# A nanobody on the surface of an ASCH domain

The surface covered by this nanobody belonged to an ASCH domain-containing protein from Actinomycetes. It took in two helical stretches, a glycine-rich loop and neighbouring strands, with charged side chains scattered among nonpolar ones. All structures and binding effects described here were computed, not measured.

Target sequence: MTERRINIRKPYFDLIKNGVKTVEVRVGYPGMRKIAAGQVLVFRSGDESCRTEVVKVVEYPSFEAMADAEDIAAIGGDMGRGELLAACRDIYPPEKEALGVLAIHLRRPTT

Starting nanobody: EVQLVESGGGLVQPGRSLTLSCAASGFIFRAFFMGWYRQAPGKQRELVAAIRSKYIYYADSVKGRFTISRDNAKNSIYLQMNSLRPEDTALYYCARLRMGSDDEDGLYWGQGTQVTVSS

Backbone model:
Amino acid sequence: MTERRINIRKPYFDLIKNGVKTVEVRVGYPGMRKIAAGQVLVFRSGDESCRTEVVKVVEYPSFEAMADAEDIAAIGGDMGRGELLAACRDIYPPEKEALGVLAIHLRRPTT
Amino acid sequence: EVQLVESGGGLVQPGRSLTLSCAASGFIFRAFFMGWYRQAPGKQRELVAAIRSKYIYYADSVKGRFTISRDNAKNSIYLQMNSLRPEDTALYYCARLRMGSDDEDGLYWGQGTQVTVSS
């Protein structure tokens, strides 16, 4: 079984753990492009971890295209379109967005 | 440019209360988790509380004693600290937490405000 570990800040970790956040957003770095359906992603925050399985990865040319196509609540919970775009653009300047926007769809495996 | 300014720290006796404040500017305030970290001498910085909309986090060590709140109109967050203990002594930092993994992020920090709980 191939596992990939991703460190994430506690408040966002909790959103994934609680099932509020089921879509993780990244840009198309080579390492991120290796993530594919069926892979296990283990999100970590301090000593806690949360196992997820990648359902699919959808690529968009921009954060706007992603925001128009995806369920924004699945990315950020109680967040509007403008708030999502602001959060994404703060992390990723235009040259990083140009690498491609990856919407990584996740599920929690059954216990 | 992101600016975070903490205030409200001080020296208090055990069992007393303090309220910390943080004024923020330079970003779309409501888009982000805002939080309080603390660092005691010789220890690692720890997240104490965080808030965005209805999503609130507290560290186990402060649950029931500390309350984080947020005023989007004033671009501010607050930490009400009740029943203070000597182990709450630390430099408290206001922080804006980015969405995404820690390998892609930068936390924005204020200068910190000292809280000292001592008889």
């Amino acid at each position: 079984m191939t596992e990939r570990r991703i460190n994430i800040r506690k408040p966002y970790f909790d959103l994934i753990k609680n099932g509020v956040k089921t879509v993780e957003v990244r840009v198309g770095y080579p390492g991120m492009r290796k993530i594919a359906a069926g892979q296990v992603l283990v999100f970590r925050s301090g000593d806690e971890s949360c196992r997820t399985e990648v359902v699919k990865v959808v690529e968009y040319p921009s954060f706007e295209a992603m925001a128009d196509a995806e369920d924004i609540a699945a990315i950020g919970g109680d967040m509007g379109r403008g708030e999502l775009l602001a959060a994404c653009r703060d992390i990723y300047p235009p040259e990083k967005e140009a690498l491609g926007v990856l919407a990584i769809h996740l599920r929690r495996p059954t216990t | 440019e992101v600016q975070l300014v903490e205030s409200g720290g001080g020296l208090v006796q055990p069992g007393r209360s303090l309220t910390l404040s943080c004024a923020a500017s330079g970003f779309i305030f409501r888009a982000f988790f805002m939080g309080w970290y603390r660092q005691a001498p010789g220890k690692q910085r720890e997240l104490v509380a965080a808030i965005r909309s209805k999503y609130i986090y507290y560290a186990d060590s402060v649950k029931g004693r500390f309350t984080i709140s947020r005023d989007n109109a004033k671009n501010s967050i607050y930490l009400q600290m009740n029943s203070l203990r000597p182990e709450d002594t630390a430099l408290y930092y206001c922080a804006r937490l980015r969405m995404g993994s820690d390998d892609e992020d930068g936390l924005y920090w204020g200068q910190g405000t000292q809280v000292t709980v001592s008889s």

Residues are numbered sequentially along each chain, without an antibody numbering scheme. Of the nanobody's three binding loops, CDR1 lay along the target helix bearing Glu83 and Asp90, CDR2 met the loop around Asp78, and CDR3 reached from Asp90 across to Arg9. Each step made one or two replacements in the incumbent, the best design so far.

## CDR1 and its neighbouring loops

The first step changed Phe32 to Tyr and Ser53 to Arg. The phenylalanine had rested on target Ala87 and Asp90, and the serine had hydrogen-bonded to target Asp78. The pair was a large predicted loss for binding. No reliable pose emerged, and either larger side chain may have crowded its site.

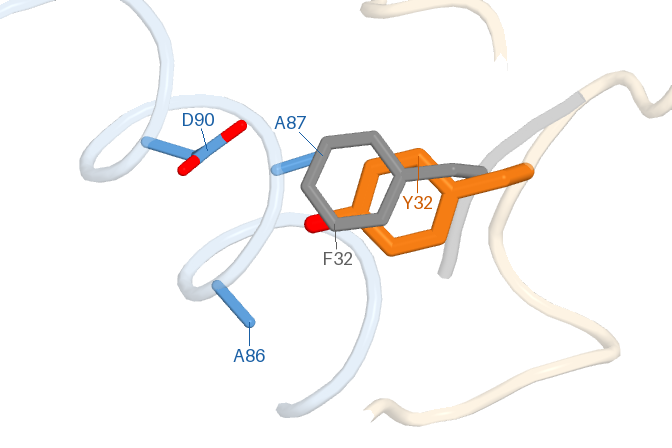
Phe32 to Tyr beside target Ala86, Ala87 and Asp90, with the old side chain gray, the new one orange and target residues blue. Only one of the repeated predictions is pictured each time, with dashes for its possible hydrogen bonds; some don't hold up in repeat predictions, and the text doesn't count them.

Changing Arg30 to Ile involved a side chain that formed a salt bridge with target Glu83. The thing to know is that it weakened the modelled interaction. The variant could not be placed confidently, but isoleucine's lack of charge was a likely cause.

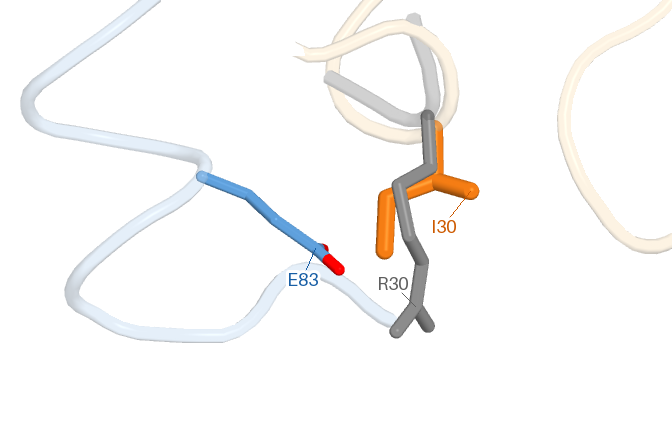
Arg30 to Ile beside target Glu83.

Next came Gly100 to His in CDR3, where glycine had only grazed target Ile8, Arg9, Glu24 and Ile91. In this binder, the replacement boosted predicted binding and was kept. Histidine lay against target Arg26, Ile91 and Tyr92, and hydrogen-bonded to Tyr92 and the Val25 backbone. Its ring apparently filled vacant space while satisfying polar groups there.

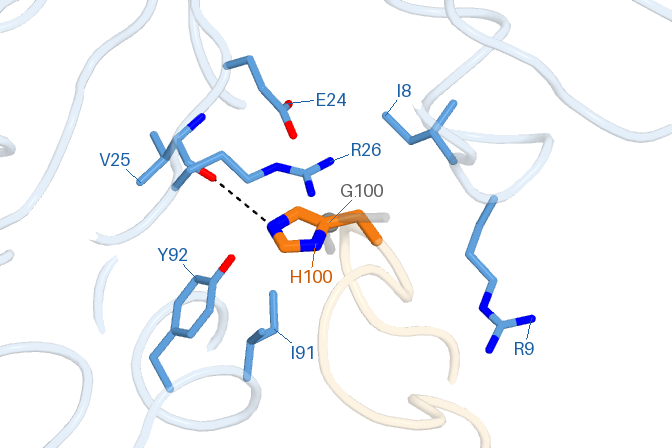
Gly100 to His among target residues including Val25, Arg26, Ile91 and Tyr92.

## The glycine-rich loop and the adjoining helix

Arg52 to Leu replaced a hydrogen-bond donor to the backbone of target Gly76 and Asp78. With this change, the incumbent remained by far the better predicted binder. The variant had no dependable pose, plausibly because a leucine side chain offers backbone carbonyls no hydrogen bond.

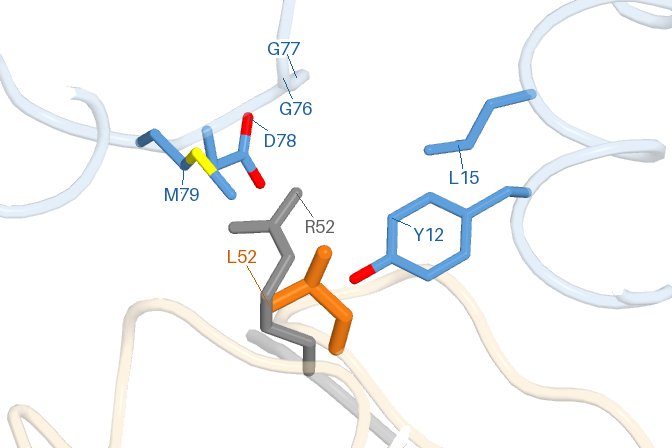
Arg52 to Leu near target Gly76, Gly77, Asp78 and Met79.

Met99 to Leu altered a residue nestled against target Tyr12, Ala87 and Ile91. It was a large loss for computed binding. Leucine kept Tyr12 and Ala87 but lost Ile91, although binder His100 gained a hydrogen bond to target Arg26. The site probably suited methionine's longer, unbranched chain.

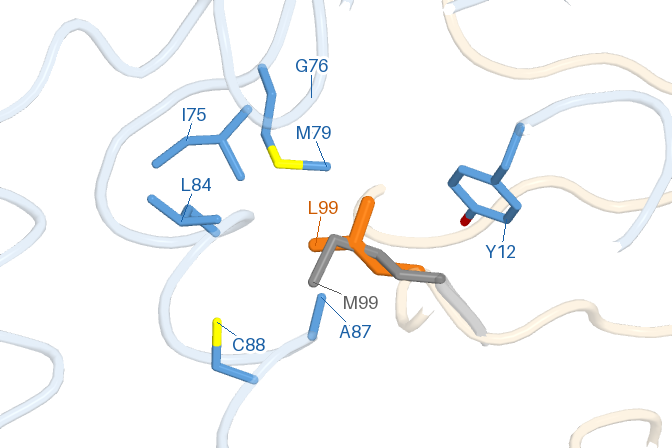
Met99 to Leu near target Tyr12, Leu84, Ala87 and Cys88.

Arg52 to Leu was then paired with Leu97 to Glu. The arginine had bonded to the target's loop backbone, and Leu97 had touched target Pro11. The main point is that the pair greatly weakened the predicted interaction. No pose was trustworthy, and since Leu52 alone had fared similarly, the glutamate's effect could not be read.

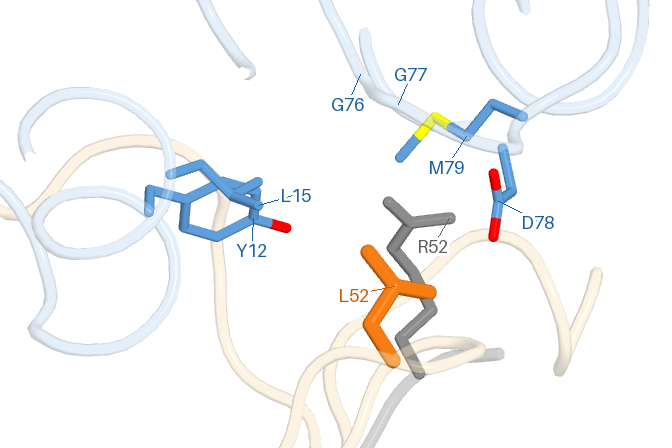
Arg52 to Leu with target Tyr12, Leu15 and the loop from Gly76 to Met79.

Another step combined Tyr55 to Arg with Asp103 to Leu. The tyrosine had covered target Leu15, Val20, Gly77 and Asp78 and hydrogen-bonded to the Asp78 backbone, while Asp103 had no steady partner. In this nanobody, the pair sharply reduced predicted binding. Placement became uncertain, with loss of the broad aromatic contact the likelier, though unisolated, cause.

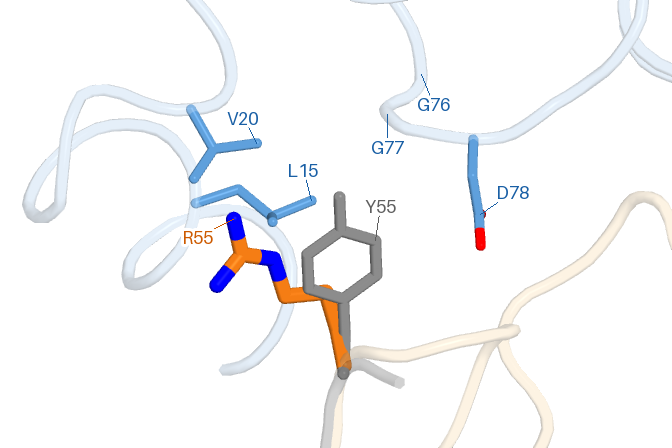
Tyr55 to Arg beside target Leu15, Val20, Gly77 and Asp78.

Ala31 to His enlarged a residue lying against target Glu83. Set against this variant, the incumbent was predicted to be much the better binder. No clear pose resulted, perhaps because there was little room for a ring.

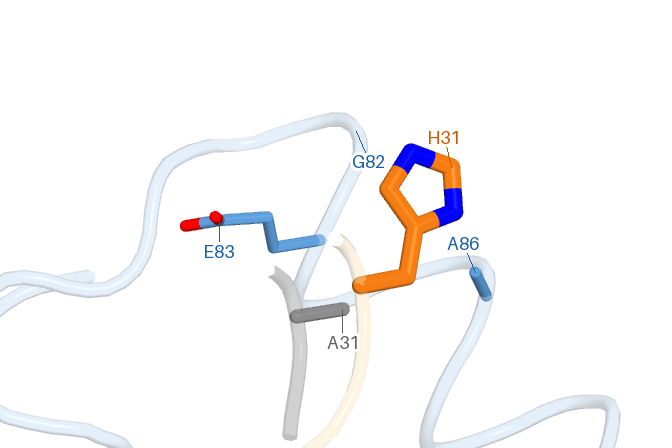
Ala31 to His beside target Gly82, Glu83 and Ala86.

## Polar contacts of CDR3 and CDR2

Arg98 to Phe came with His100 to Trp. The arginine had touched target Ile91 and held Asp90 by a salt bridge and a backbone hydrogen bond; the histidine had bonded to target Val25 and Tyr92. Together they were a heavy loss for modelled binding. Without a reliable pose, missing polar bonds could not be separated from excess bulk.

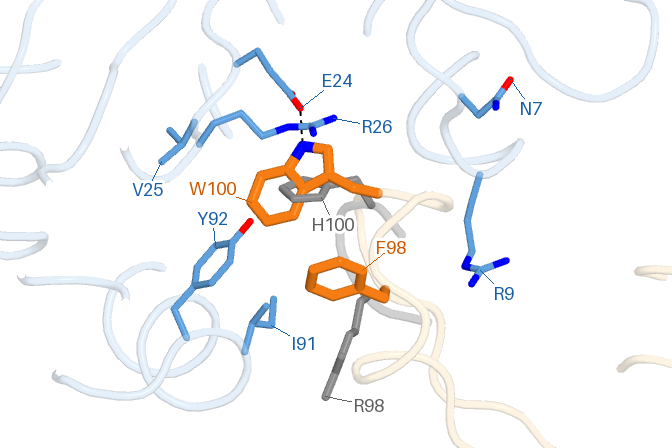
His100 to Trp and Arg98 to Phe, with target residues including Val25, Arg26, Ile91 and Tyr92.

Ser53 to Thr and Asp102 to Asn changed, respectively, a hydrogen-bond partner of target Asp78 and a salt-bridge partner of target Arg26. What mattered was that they greatly weakened the computed interaction. The pose was uncertain, and the added methyl group, the lost charge or both may have been responsible.

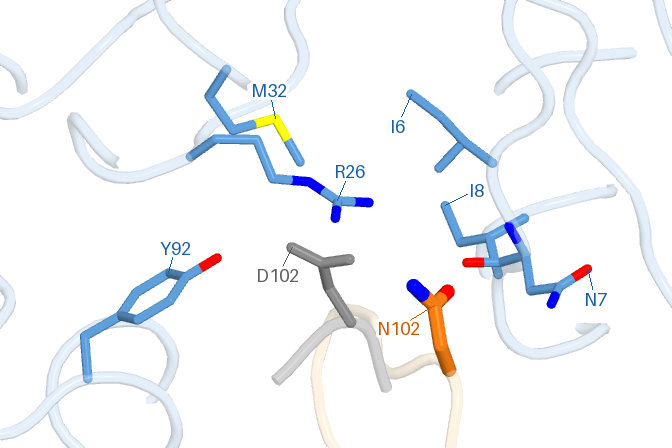
Asp102 to Asn, with the variant laid onto the earlier design's pose, near target Asn7, Arg26 and Tyr92.

Tyr57 to Ser accompanied Ser101 to Gln. The tyrosine had leaned on target Lys10, and Ser101 had scarcely reached target Arg9. Here the pair boosted predicted binding, and both were carried forward. Ser57 kept the Lys10 contact and hydrogen-bonded to target Asp14, while Gln101 lay against Arg9. Binder Phe33, Ala50 and Met99 also gained contacts with target Leu15, Pro11 and Cys88, respectively. This suggested closer seating, though neither replacement could be credited alone.

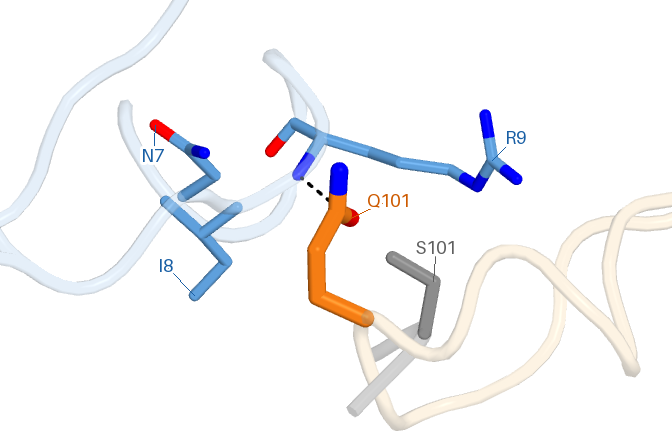
Ser101 to Gln beside target Asn7, Ile8 and Arg9.

Arg96 to His shortened a side chain that formed a salt bridge with target Asp90. With it in place, the incumbent was still the better predicted binder. Histidine only brushed Asp90, and binder Met99 lost contact with target Ala87. The mostly neutral ring probably lacked both the reach and the charge for the bridge.

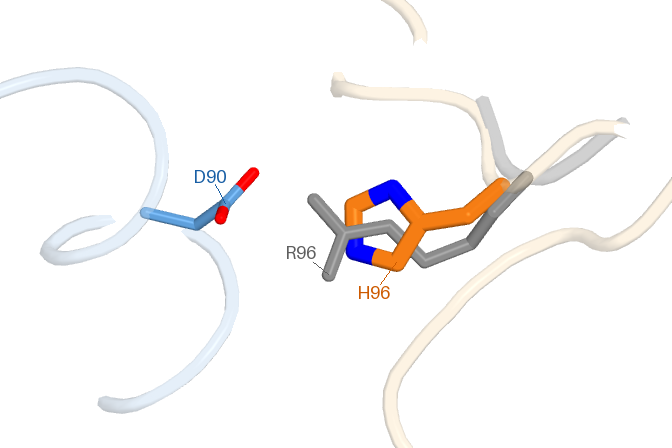
Arg96 to His beside target Asp90.

Arg52 to Asp reversed the charge of a residue that touched target Met79 and bonded to the Gly76 and Asp78 backbone. It was a large predicted loss for binding. No convincing pose remained. Like leucine, aspartate could not donate those hydrogen bonds, and it may also have repelled Asp78.

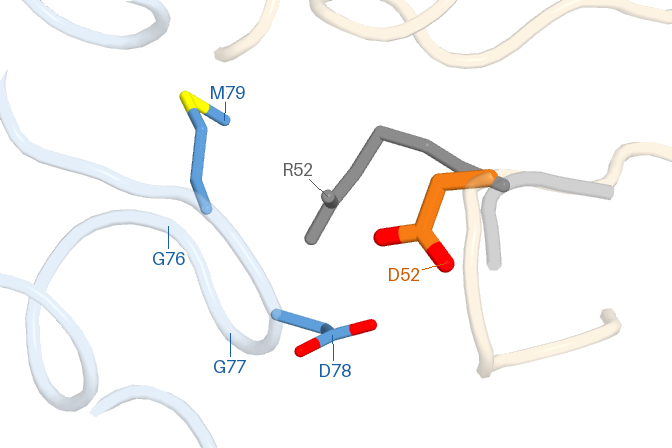
Arg52 to Asp beside target Gly76, Gly77, Asp78 and Met79.

Ser57 to Arg was joined by Leu107 to Glu. The serine had contacted target Lys10 and Asp14, and the leucine target Arg9. The essential result was a much weaker modelled interaction. The geometry was unresolved, leaving a bulky cation beside Lys10 and lost packing against Arg9 as possible causes.

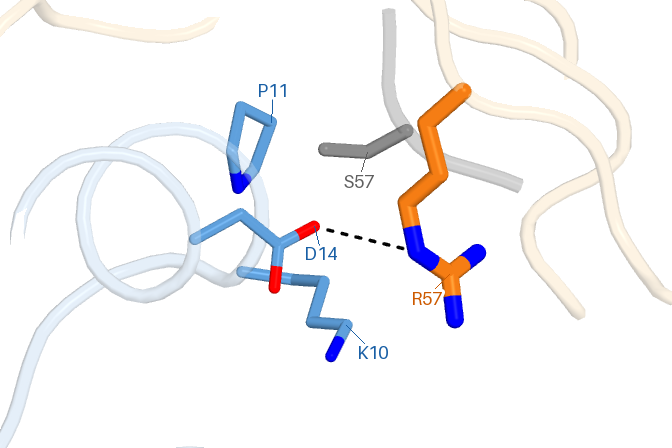
Ser57 to Arg beside target Lys10, Pro11 and Asp14.

## Along the helix from Glu83 to Ile91

Ile28 to Phe changed a residue that only skimmed target Ala86. In this binder, it did not appreciably alter predicted binding and was not kept. The ring reached target Gly82 and Glu83, and binder Arg52 gained a salt bridge with target Asp78. The contacts did not explain why no benefit followed.

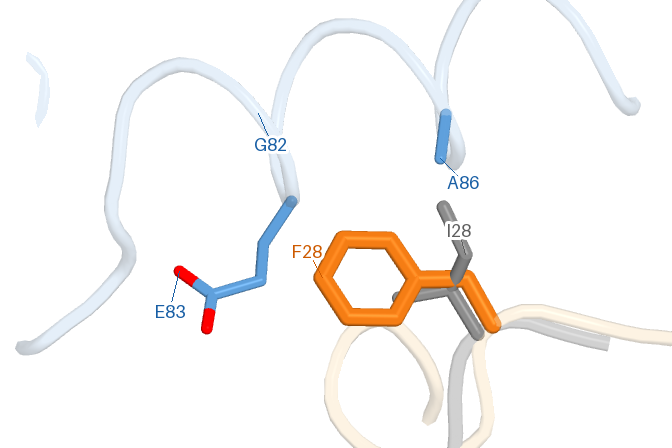
Ile28 to Phe beside target Gly82, Glu83 and Ala86.

His100 to Phe exchanged a ring that touched target Arg26, Ile91 and Tyr92 and bonded to the Val25 backbone. Against this variant, the incumbent stayed the better computed binder. Phenylalanine met target Val25, Ile75, Cys88 and Ile91. Binder Asp105 gained a salt bridge with target Arg9, while binder Met99 lost target Cys88. Nonpolar packing apparently could not make up for histidine's hydrogen bonding.

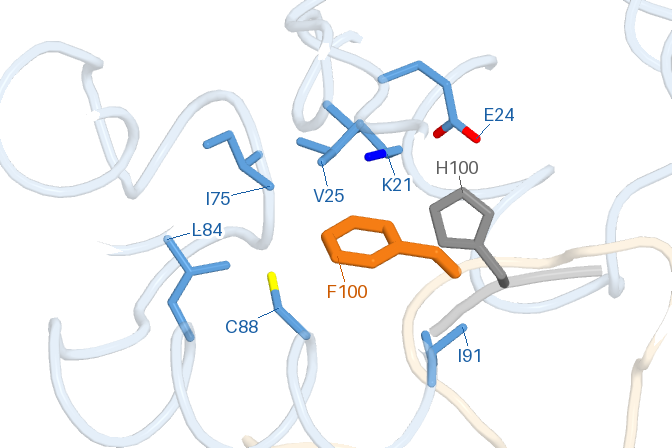
His100 to Phe among target residues including Val25, Ile75, Cys88 and Ile91.

## Around target Pro11 and Asp78

Leu97 to Phe enlarged a residue resting on target Arg9 and Pro11. It was a large gain for predicted binding and entered the incumbent. The ring kept the same partners, and binder Asp102 formed a salt bridge with target Arg26, as it had in an earlier design. A flat aromatic face may have suited proline and arginine better, although the unchanged partners left this uncertain.

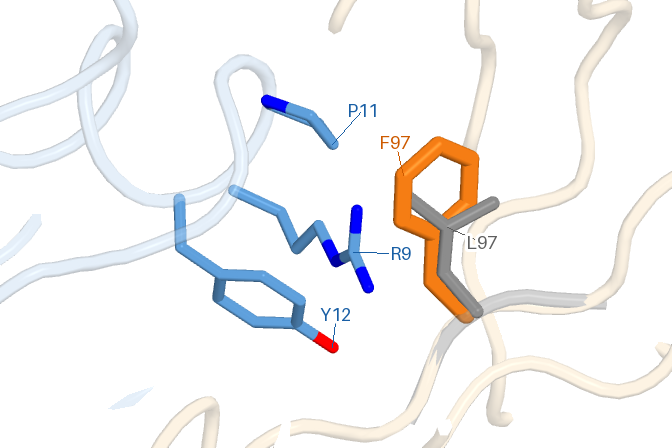
Leu97 to Phe beside target Arg9, Pro11 and Tyr12.

Lys54 to His concerned a residue in marginal contact with target Asp78. The thing to note is that it left the modelled interaction about the same, so lysine stayed. Histidine was equally peripheral, which probably explained the indifference.

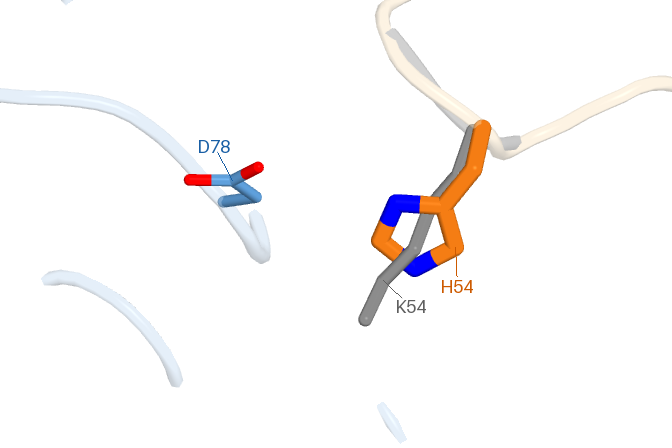
Lys54 to His beside target Asp78.

Phe33 to Trp was combined with Leu107 to Thr. The phenylalanine had sat against target Pro11, Tyr12 and Leu15, and the leucine against target Arg9. In this nanobody, the pair sharply reduced predicted binding. No secure pose was found; an oversized ring, diminished packing on Arg9 or both could have contributed.

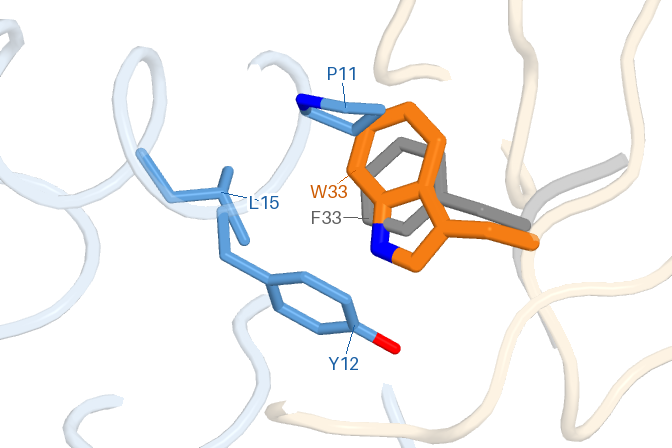
Phe33 to Trp beside target Pro11, Tyr12 and Leu15.

## The interface as a whole

The best design carried Tyr57 to Ser, Leu97 to Phe, Gly100 to His and Ser101 to Gln. It was predicted to bind far better than the start, with a confidently modelled interface.

Final nanobody: EVQLVESGGGLVQPGRSLTLSCAASGFIFRAFFMGWYRQAPGKQRELVAAIRSKYISYADSVKGRFTISRDNAKNSIYLQMNSLRPEDTALYYCARFRMHQDDEDGLYWGQGTQVTVSS

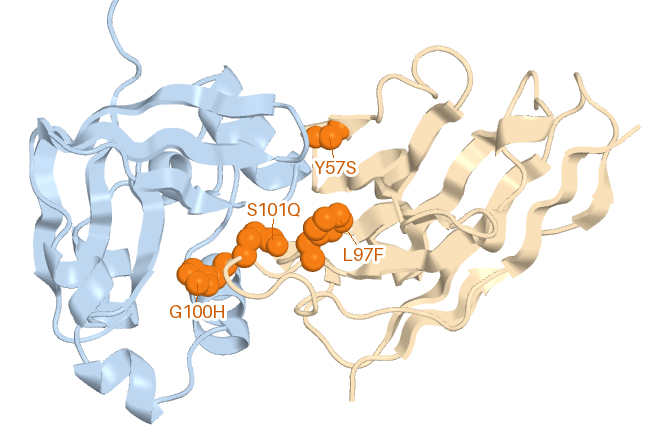
The whole final complex, with the target pale blue, the binder pale orange and side chains that differ from the start shown as orange spheres.

In CDR3, the predictions favored an aromatic ring at binder position 97 against target Arg9 and Pro11, flexible methionine at 99 between target Tyr12 and Ile91, and hydrogen-bonding histidine at 100. They also favored arginines at binder positions 30, 52 and 96, facing target Glu83, the glycine-rich loop and Asp90, respectively, and a small residue at 31. Each of these preferences rested on single replacements.

Paired replacements gave less direct support to binder Ser57 with Gln101, and to keeping Phe32, Phe33, Ser53, Tyr55, Arg98, Asp102 and Leu107. Peripheral positions 28 and 54 tolerated the replacements tried. Overall, the predictions argued against removing the charges and hydrogen-bond donors that met the target, putting a ring at 31, or treating leucine as a stand-in for methionine at 99.